# Editing a minibinder against a winged helix-turn-helix regulator

Target, a winged helix-turn-helix transcriptional regulator from Actinomycetes (possibly one domain of it): MTDLTPEPAAVPDLDLPTEAQVVVAVTTLALLADPTRLRVLWLLARGDREVSALSALTGASASATSQHLAKLRLAGLVSMRKDGRSHVYSARGAHVRALVDEALYYADHRVSGEPDHQ

Starting binder, 75 residues: QSNIFNFKSKKEARAFVASYRAQMGYLNIEDFKALLEEIEEESAEYLDEEEREEFVAELEELREVAIEYLEELNQ

The two are predicted to dock like this:
Amino acid sequence: MTDLTPEPAAVPDLDLPTEAQVVVAVTTLALLADPTRLRVLWLLARGDREVSALSALTGASASATSQHLAKLRLAGLVSMRKDGRSHVYSARGAHVRALVDEALYYADHRVSGEPDHQ
Amino acid sequence: QSNIFNFKSKKEARAFVASYRAQMGYLNIEDFKALLEEIEEESAEYLDEEEREEFVAELEELREVAIEYLEELNQ
């Protein structure tokens, strides 16, 4: 334990994300890269909703909304449950809200800027 | 009006399947097929005939990709 000079690091193995982490992250970000899907996820992070409500709130057709939800569900970002005859969608876990909120926080910060004098 | 659900390449569809399996912890083809059928049925009431044909074709492509993905893992 007496080597006082740090060895030049062989850095053969950075703690890189795993293949599974990368594929999930990239796929998730690709799903967020659509204005309608971004709005749908934002709404679902704040309350469970049906297709008709999401369609009305986003301005997308029910057809487009349904297809966005299908892709989001297969990607693991939303879940669906049946409530009687209704299909009710939820954001799948707290991280979905965090991802969407961080993206929008970043965008707001870049658009707004902060004055030097404040 | 664009094709909302489509995958632009087999590589993209394969990444989607890989992400699904990573999140679920497994990929069972019969369970995946049942999920795709449920999704098709739920969406059907919102789709006209042409939209539904395209949607079903994309779901079938995804199912085939999942089968190929599993075959590659079992090599």

The site was mostly helical. The binder's first two helices met the target's nonpolar Ala70, Leu74 and Ala75, with the first extending across target Val23, Val24 and Thr27. The binder's N-terminal loop lay along target Gln67, His68 and Lys71, and binder Glu38 formed a salt bridge with target Arg73.

Every structure and binding effect described here was computed, not measured.

## Trial 1: phenylalanine in place of Gln23

The prediction placed the Phe23 binder below the starting sequence, which remained the working design. In the first helix, Gln23 had rested against target Val24 and hydrogen-bonded to the backbone of Ala75. Phenylalanine traded both for contact with target Gly76. A rigid ring with no hydrogen-bond donor probably suited this helix end poorly.

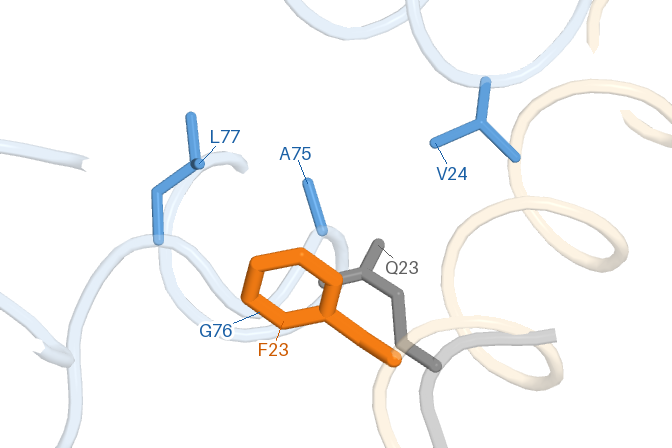
Phenylalanine (orange) in place of binder Gln23 (gray), with target Val24, Ala75, Gly76 and Leu77 in blue. Here and below, any dashes link polar atoms that lie close in one sampled model; the discussion ignores those that don't recur across predictions.

## Trial 2: aspartate in place of Tyr20, methionine in place of Leu35

With Asp20 and Met35, predicted binding worsened sharply, and neither was kept. Met35, in the second helix, preserved leucine's contact with target Leu74, while Asp20, in the first, lost tyrosine's slight touch on it. The binder shifted, and its Ser43 lost a hydrogen bond to target Ser66. A charge beside this nonpolar patch may have been costly, but the edits were not separated.

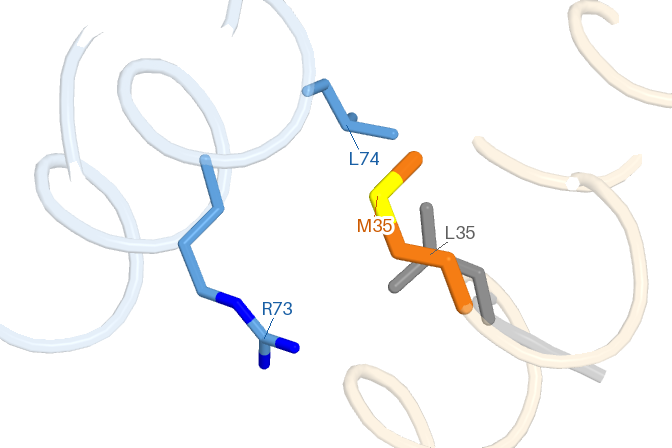
Methionine in place of binder Leu35, with target Arg73 and Leu74.

## Trial 3: isoleucine in place of Ala15, methionine in place of Ile39

Modelled affinity with Ile15 and Met39 turned out far lower, and both were dropped. Position 15, in the first helix, only grazed target Val23 and Thr27 before and after. In the second helix, Met39 retained isoleucine's contacts with target Ala70 and Leu74 but lost Arg73. Flexible methionine may have fitted less snugly, though either edit could have been responsible.

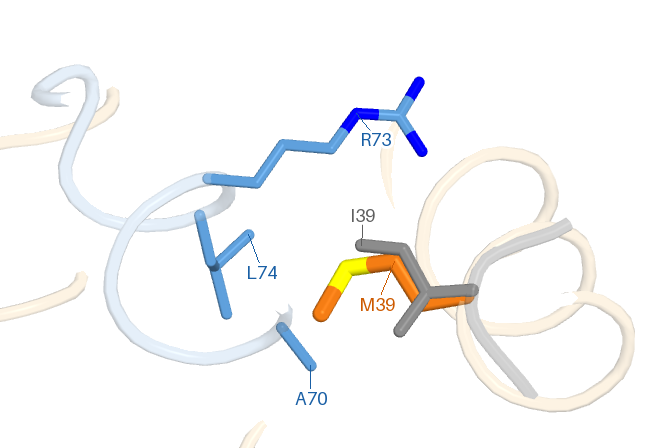
Methionine in place of binder Ile39, with target Ala70, Arg73 and Leu74.

## Trial 4: histidine in place of both Ile4 and Met24

Computationally, the binder carrying His4 and His24 bound more favorably than the working design, and replaced it. In the N-terminal loop, His4 kept isoleucine's contacts with target Ala64, Gln67 and His68 and added a backbone hydrogen bond with Gln67. Position 24, in the first helix, had no lasting target contact either way. Histidine plausibly suited the polar surroundings of position 4, but neither edit was tried alone.

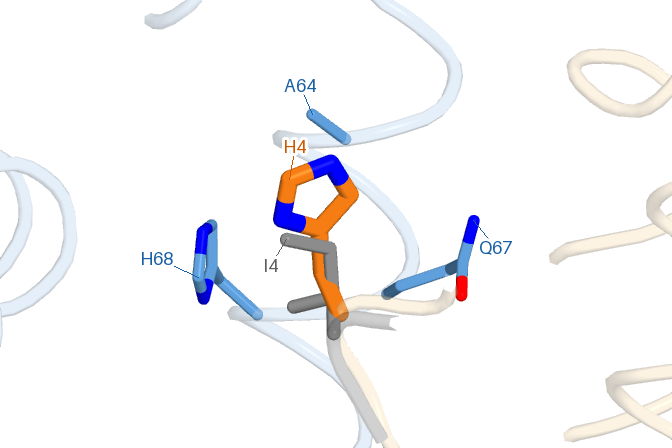
Histidine in place of binder Ile4, with target Ala64, Gln67 and His68.

## Trial 5: tryptophan in place of both His4 and Leu62

Together, Trp4 and Trp62 greatly weakened the predicted interaction and were discarded. In the third helix, Trp62 pressed on target Leu74, which leucine had only brushed. Trp4 left target Ala64 and His68, and its backbone hydrogen bond moved from Gln67 to Lys71. Binder Asn6 and Phe7 lost that lysine, and binder Phe5 lost target Ala70, suggesting that the added bulk displaced the loop.

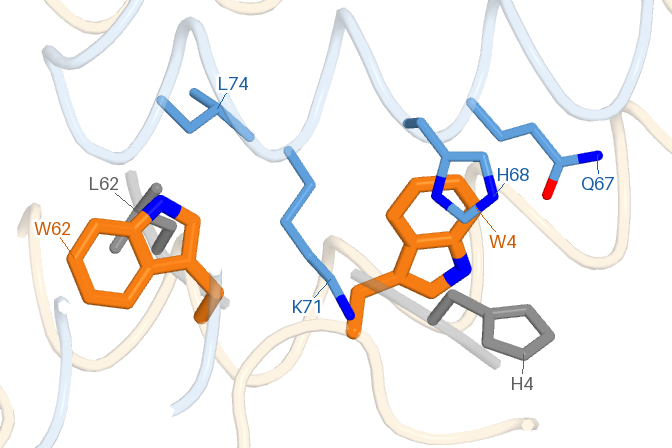
Tryptophans in place of binder His4 and Leu62, with target Gln67, His68, Lys71 and Leu74 and the old binder overlaid on the new pose.

## Trial 6: methionine in place of Phe5, leucine in place of Gln23

Predicted binding with Met5 and Leu23 was about unchanged, so the working design stood. Phe5 had lain against target Ala70, Lys71 and Leu74, whereas Met5 met target Leu31 and made a backbone hydrogen bond with Lys71. Binder His4 moved to target Ala33 and Arg37. Leu23 lost glutamine's hydrogen bond and only skimmed target Val24 and Ala75. The rearranged loop may have offset that loss.

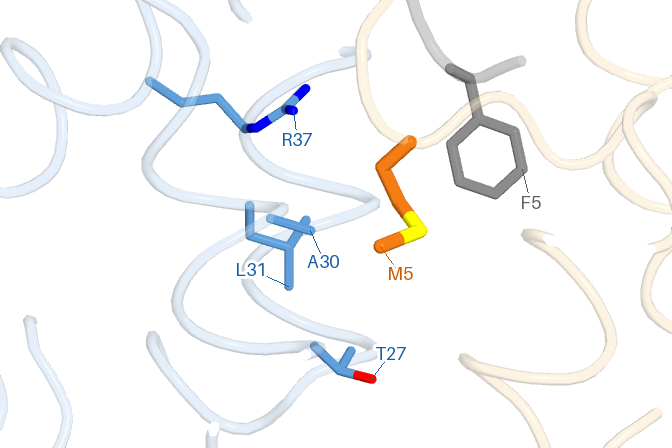
Methionine in place of binder Phe5, with target Thr27, Ala30, Leu31 and Arg37 and the old binder overlaid on the new pose.

## Trial 7: phenylalanine in place of Gln23, alongside His4 and His24

The prediction put Phe23 below the working design again, and Gln23 stayed. This time the ring found no stable contact to replace those with target Val24 and the Ala75 backbone, supporting the inference that it fitted poorly here.

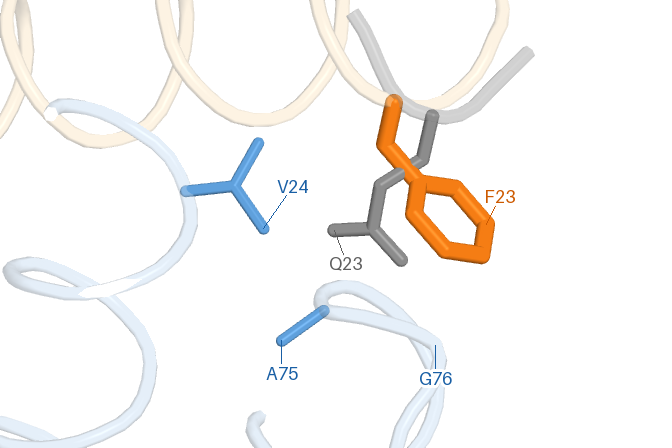
Phenylalanine in place of binder Gln23, with target Val24, Ala75 and Gly76.

## Trial 8: methionine in place of Leu47

With Met47, computed binding held about level, and the edit was not adopted. In the loop after the second helix, leucine had touched target Ser63 and Gln67, while methionine reached only Gln67. That packing against Ser63 apparently mattered little.

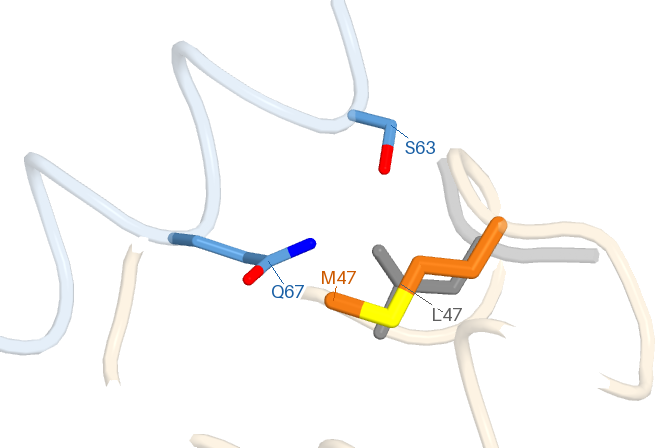
Methionine in place of binder Leu47, with target Ser63 and Gln67.

## Trial 9: leucine in place of Gln23, phenylalanine in place of Leu36

Expected affinity with Leu23 and Phe36 came out far lower, and both were dropped. Leu23 again lacked the hydrogen bond to target Ala75, while Phe36, in the second helix, met target Leu74 as leucine had. Binder Phe5 gained target Leu31, but binder His4 lost its packing against target Ala64, Gln67 and His68. Since Leu23 had been tolerated in another pairing, crowding by Phe36 was a possible, unproven cause.

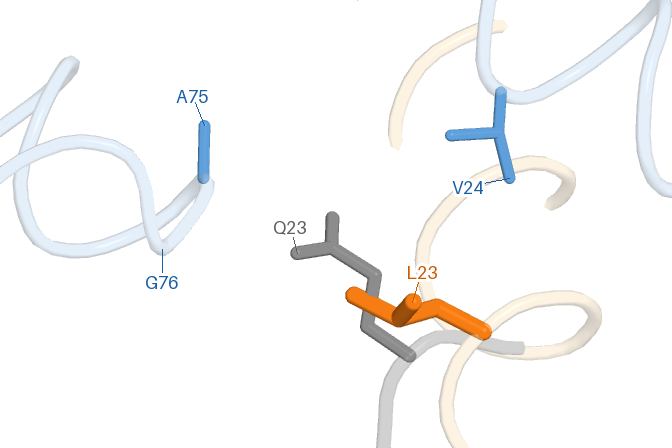
Leucine in place of binder Gln23, with target Val24, Ala75 and Gly76.

## Trial 10: threonine in place of Phe7

Computationally, the Thr7 binder bound less favorably than the working design and was set aside. The loop's Phe7 had lain against target Lys71, which short threonine did not hold. Binder Asn6 also lost its backbone hydrogen bond with that lysine, and binder His4 and Ser19 lost target Ala64 and Val24, respectively. The ring probably helped seat the loop.

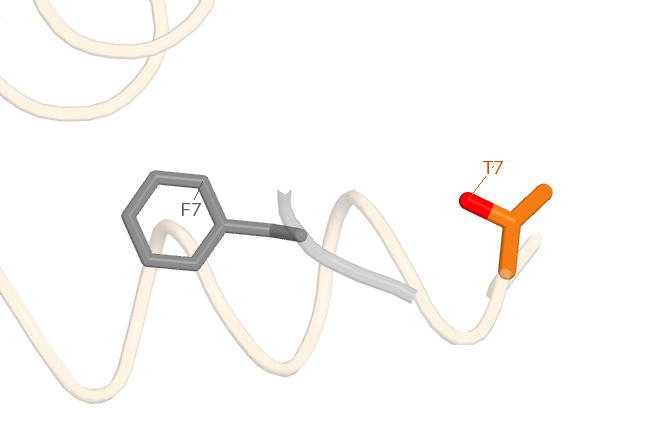
Threonine in place of binder Phe7, with the old binder overlaid on the new pose.

## Trial 11: isoleucine in place of Leu35

Ile35 strengthened the predicted interaction and joined the working design. It touched target Leu74 more lightly than leucine had, but binder Tyr20 now settled against that residue, and binder Ser19 gained target Val23. Binder Phe5 lost target Leu74, and binder Ile39 lost target Arg73. The benefit seemed indirect, perhaps because the β-branched side chain changed how the first two helices packed.

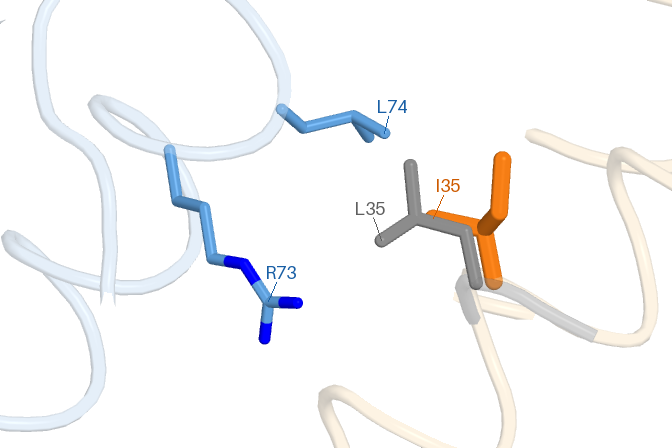
Isoleucine in place of binder Leu35, with target Arg73 and Leu74.

## Trial 12: valine in place of Ala18

Modelled binding with Val18 was reduced, so alanine stayed. In the first helix, valine made fuller contact with target Val23, yet binder Phe16 lost target Leu31 and binder Tyr20 lost target Leu74. The extra bulk may have tilted the helix away from more useful contacts.

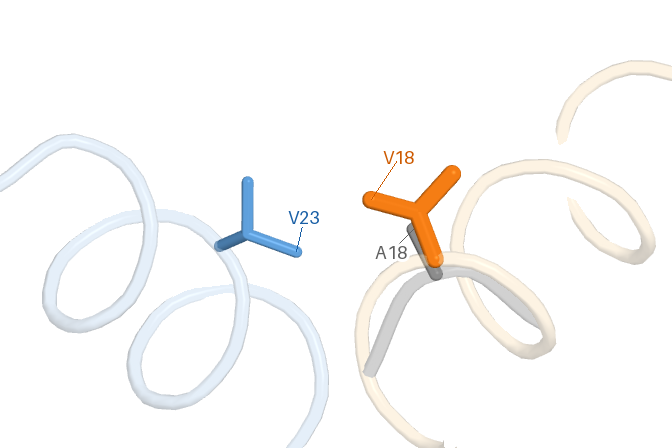
Valine in place of binder Ala18, with target Val23.

## Trial 13: aspartate in place of Ala15, phenylalanine in place of Gln23

The prediction placed Asp15 with Phe23 below the working design, and neither was kept. Asp15 gained a backbone hydrogen bond with target Thr27, which alanine had only grazed. Phe23 exchanged target Val24 and the Ala75 hydrogen bond for Gly76 and Arg92. Phe23 had already fared worse alone, so aspartate's effect remained unclear.

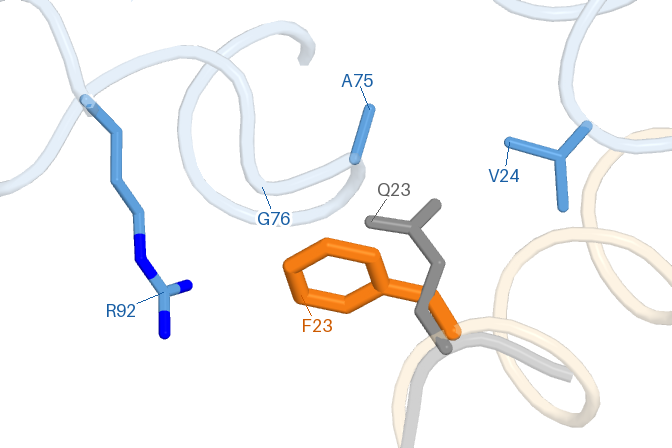
Phenylalanine in place of binder Gln23, with target Val24, Ala75, Gly76 and Arg92.

## Trial 14: tyrosine in place of Phe7

With Tyr7, predicted binding worsened, and phenylalanine stayed. The ring still lay against target Lys71, binder Phe5 regained target Leu74, and binder Ser19 hydrogen-bonded to target Thr27. However, binder Phe16 and Tyr20 lost target Leu31 and Leu74, respectively. Accommodating the hydroxyl may have disturbed the first helix's fit.

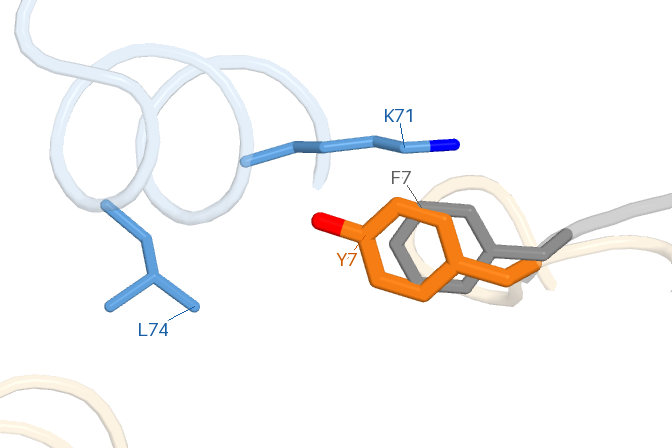
Tyrosine in place of binder Phe7, with target Lys71 and Leu74.

## Trial 15: glycine in place of Asn28, leucine in place of Asp31

Computed affinity with Gly28 and Leu31 turned out far lower, and both were discarded. Neither binder position had a stable target contact before or after, so direct contacts did not explain the result. Elsewhere, binder His4 lost its hydrogen bond with target Gln67, and binder Ser19 lost target Val23 and Val24. Asparagine and aspartate often stabilize the start of a helix, and may have done so for the binder's second.

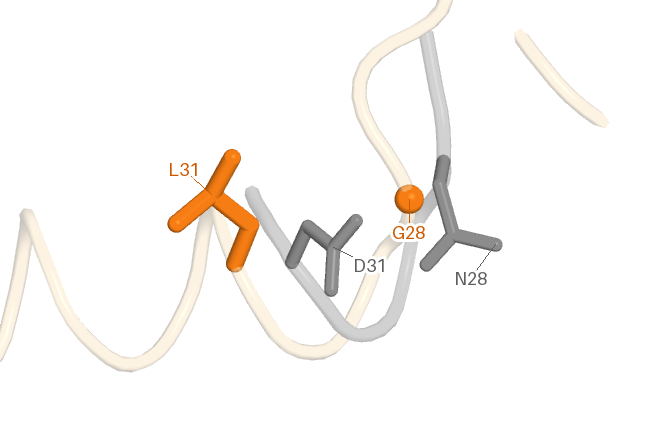
Glycine in place of binder Asn28 and leucine in place of binder Asp31.

## Trial 16: aspartate in place of Tyr46

Computationally, the Asp46 binder bound comparably to the working design, which was retained. At the second helix's end, aspartate kept tyrosine's contacts with target Ala62 and Ser66, lost Val51 and added a hydrogen bond to Ser66. Binder Glu42 lost its hydrogen bond to target Tyr89. The gain and losses may have cancelled.

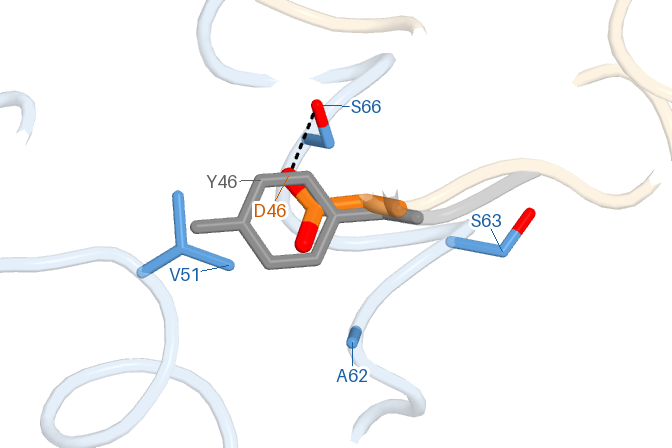
Aspartate in place of binder Tyr46, with target Val51, Ala62, Ser63 and Ser66.

## Trial 17: valine in place of Ser19

Val19 weakened the predicted interaction and was not kept. In the first helix, it retained serine's contacts with target Val24 and Thr27 but exchanged Val23 for Ala75. Binder Gln23 lost both target Val24 and its hydrogen bond to Ala75, suggesting that valine crowded out its neighbor.

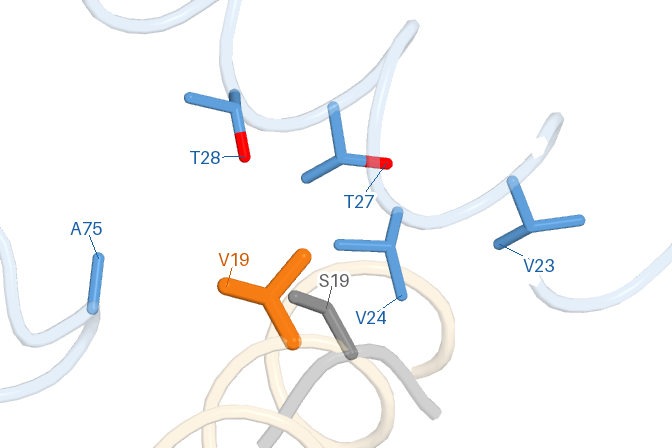
Valine in place of binder Ser19, with target Val23, Val24, Thr27, Thr28 and Ala75.

## The final design

The best design carried histidine in place of both Ile4 and Met24, and isoleucine in place of Leu35. It was predicted to bind better than the start, with a confidently modelled interface.

Final sequence: QSNHFNFKSKKEARAFVASYRAQHGYLNIEDFKAILEEIEEESAEYLDEEEREEFVAELEELREVAIEYLEELNQ

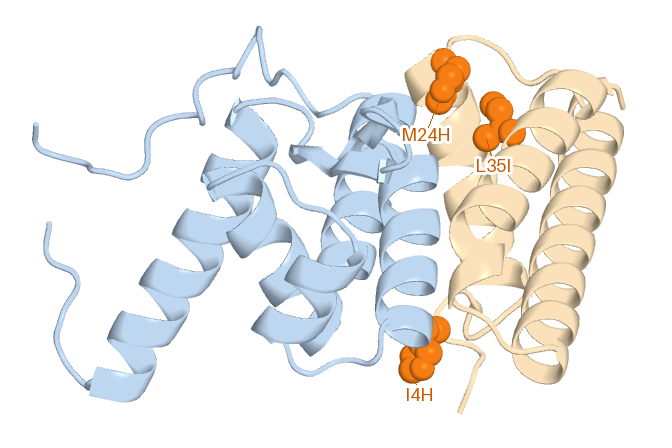
The final complex, with the target pale blue, the binder pale orange and side chains differing from the start as orange spheres.

## What this target wants from a binder

The predictions favored nonpolar cover around target Leu74, supplied by the binder's aromatic Phe16 and Tyr20 and aliphatic Leu36 and Ile39, with Ile35 beside them. Along target Gln67 to Lys71, they favored a binder loop with His4, backbone hydrogen bonds from positions 4 and 6, and phenylalanine rather than threonine or tyrosine at 7. In the binder's first helix, small residues suited 18 and 19, and Gln23 supplied a hydrogen bond to the target's Ala75 backbone. Binder Glu38 and Glu42 paired with target Arg73 but were never varied, while binder positions 46 and 47 tolerated aspartate and methionine, respectively.

The predictions disfavored phenylalanine at binder position 23 and valine at 18 or 19. Paired edits also argued against extra bulk or charge near target Leu74, and against replacing binder Asn28 and Asp31 together. A new local contact often failed to help when neighboring residues lost theirs.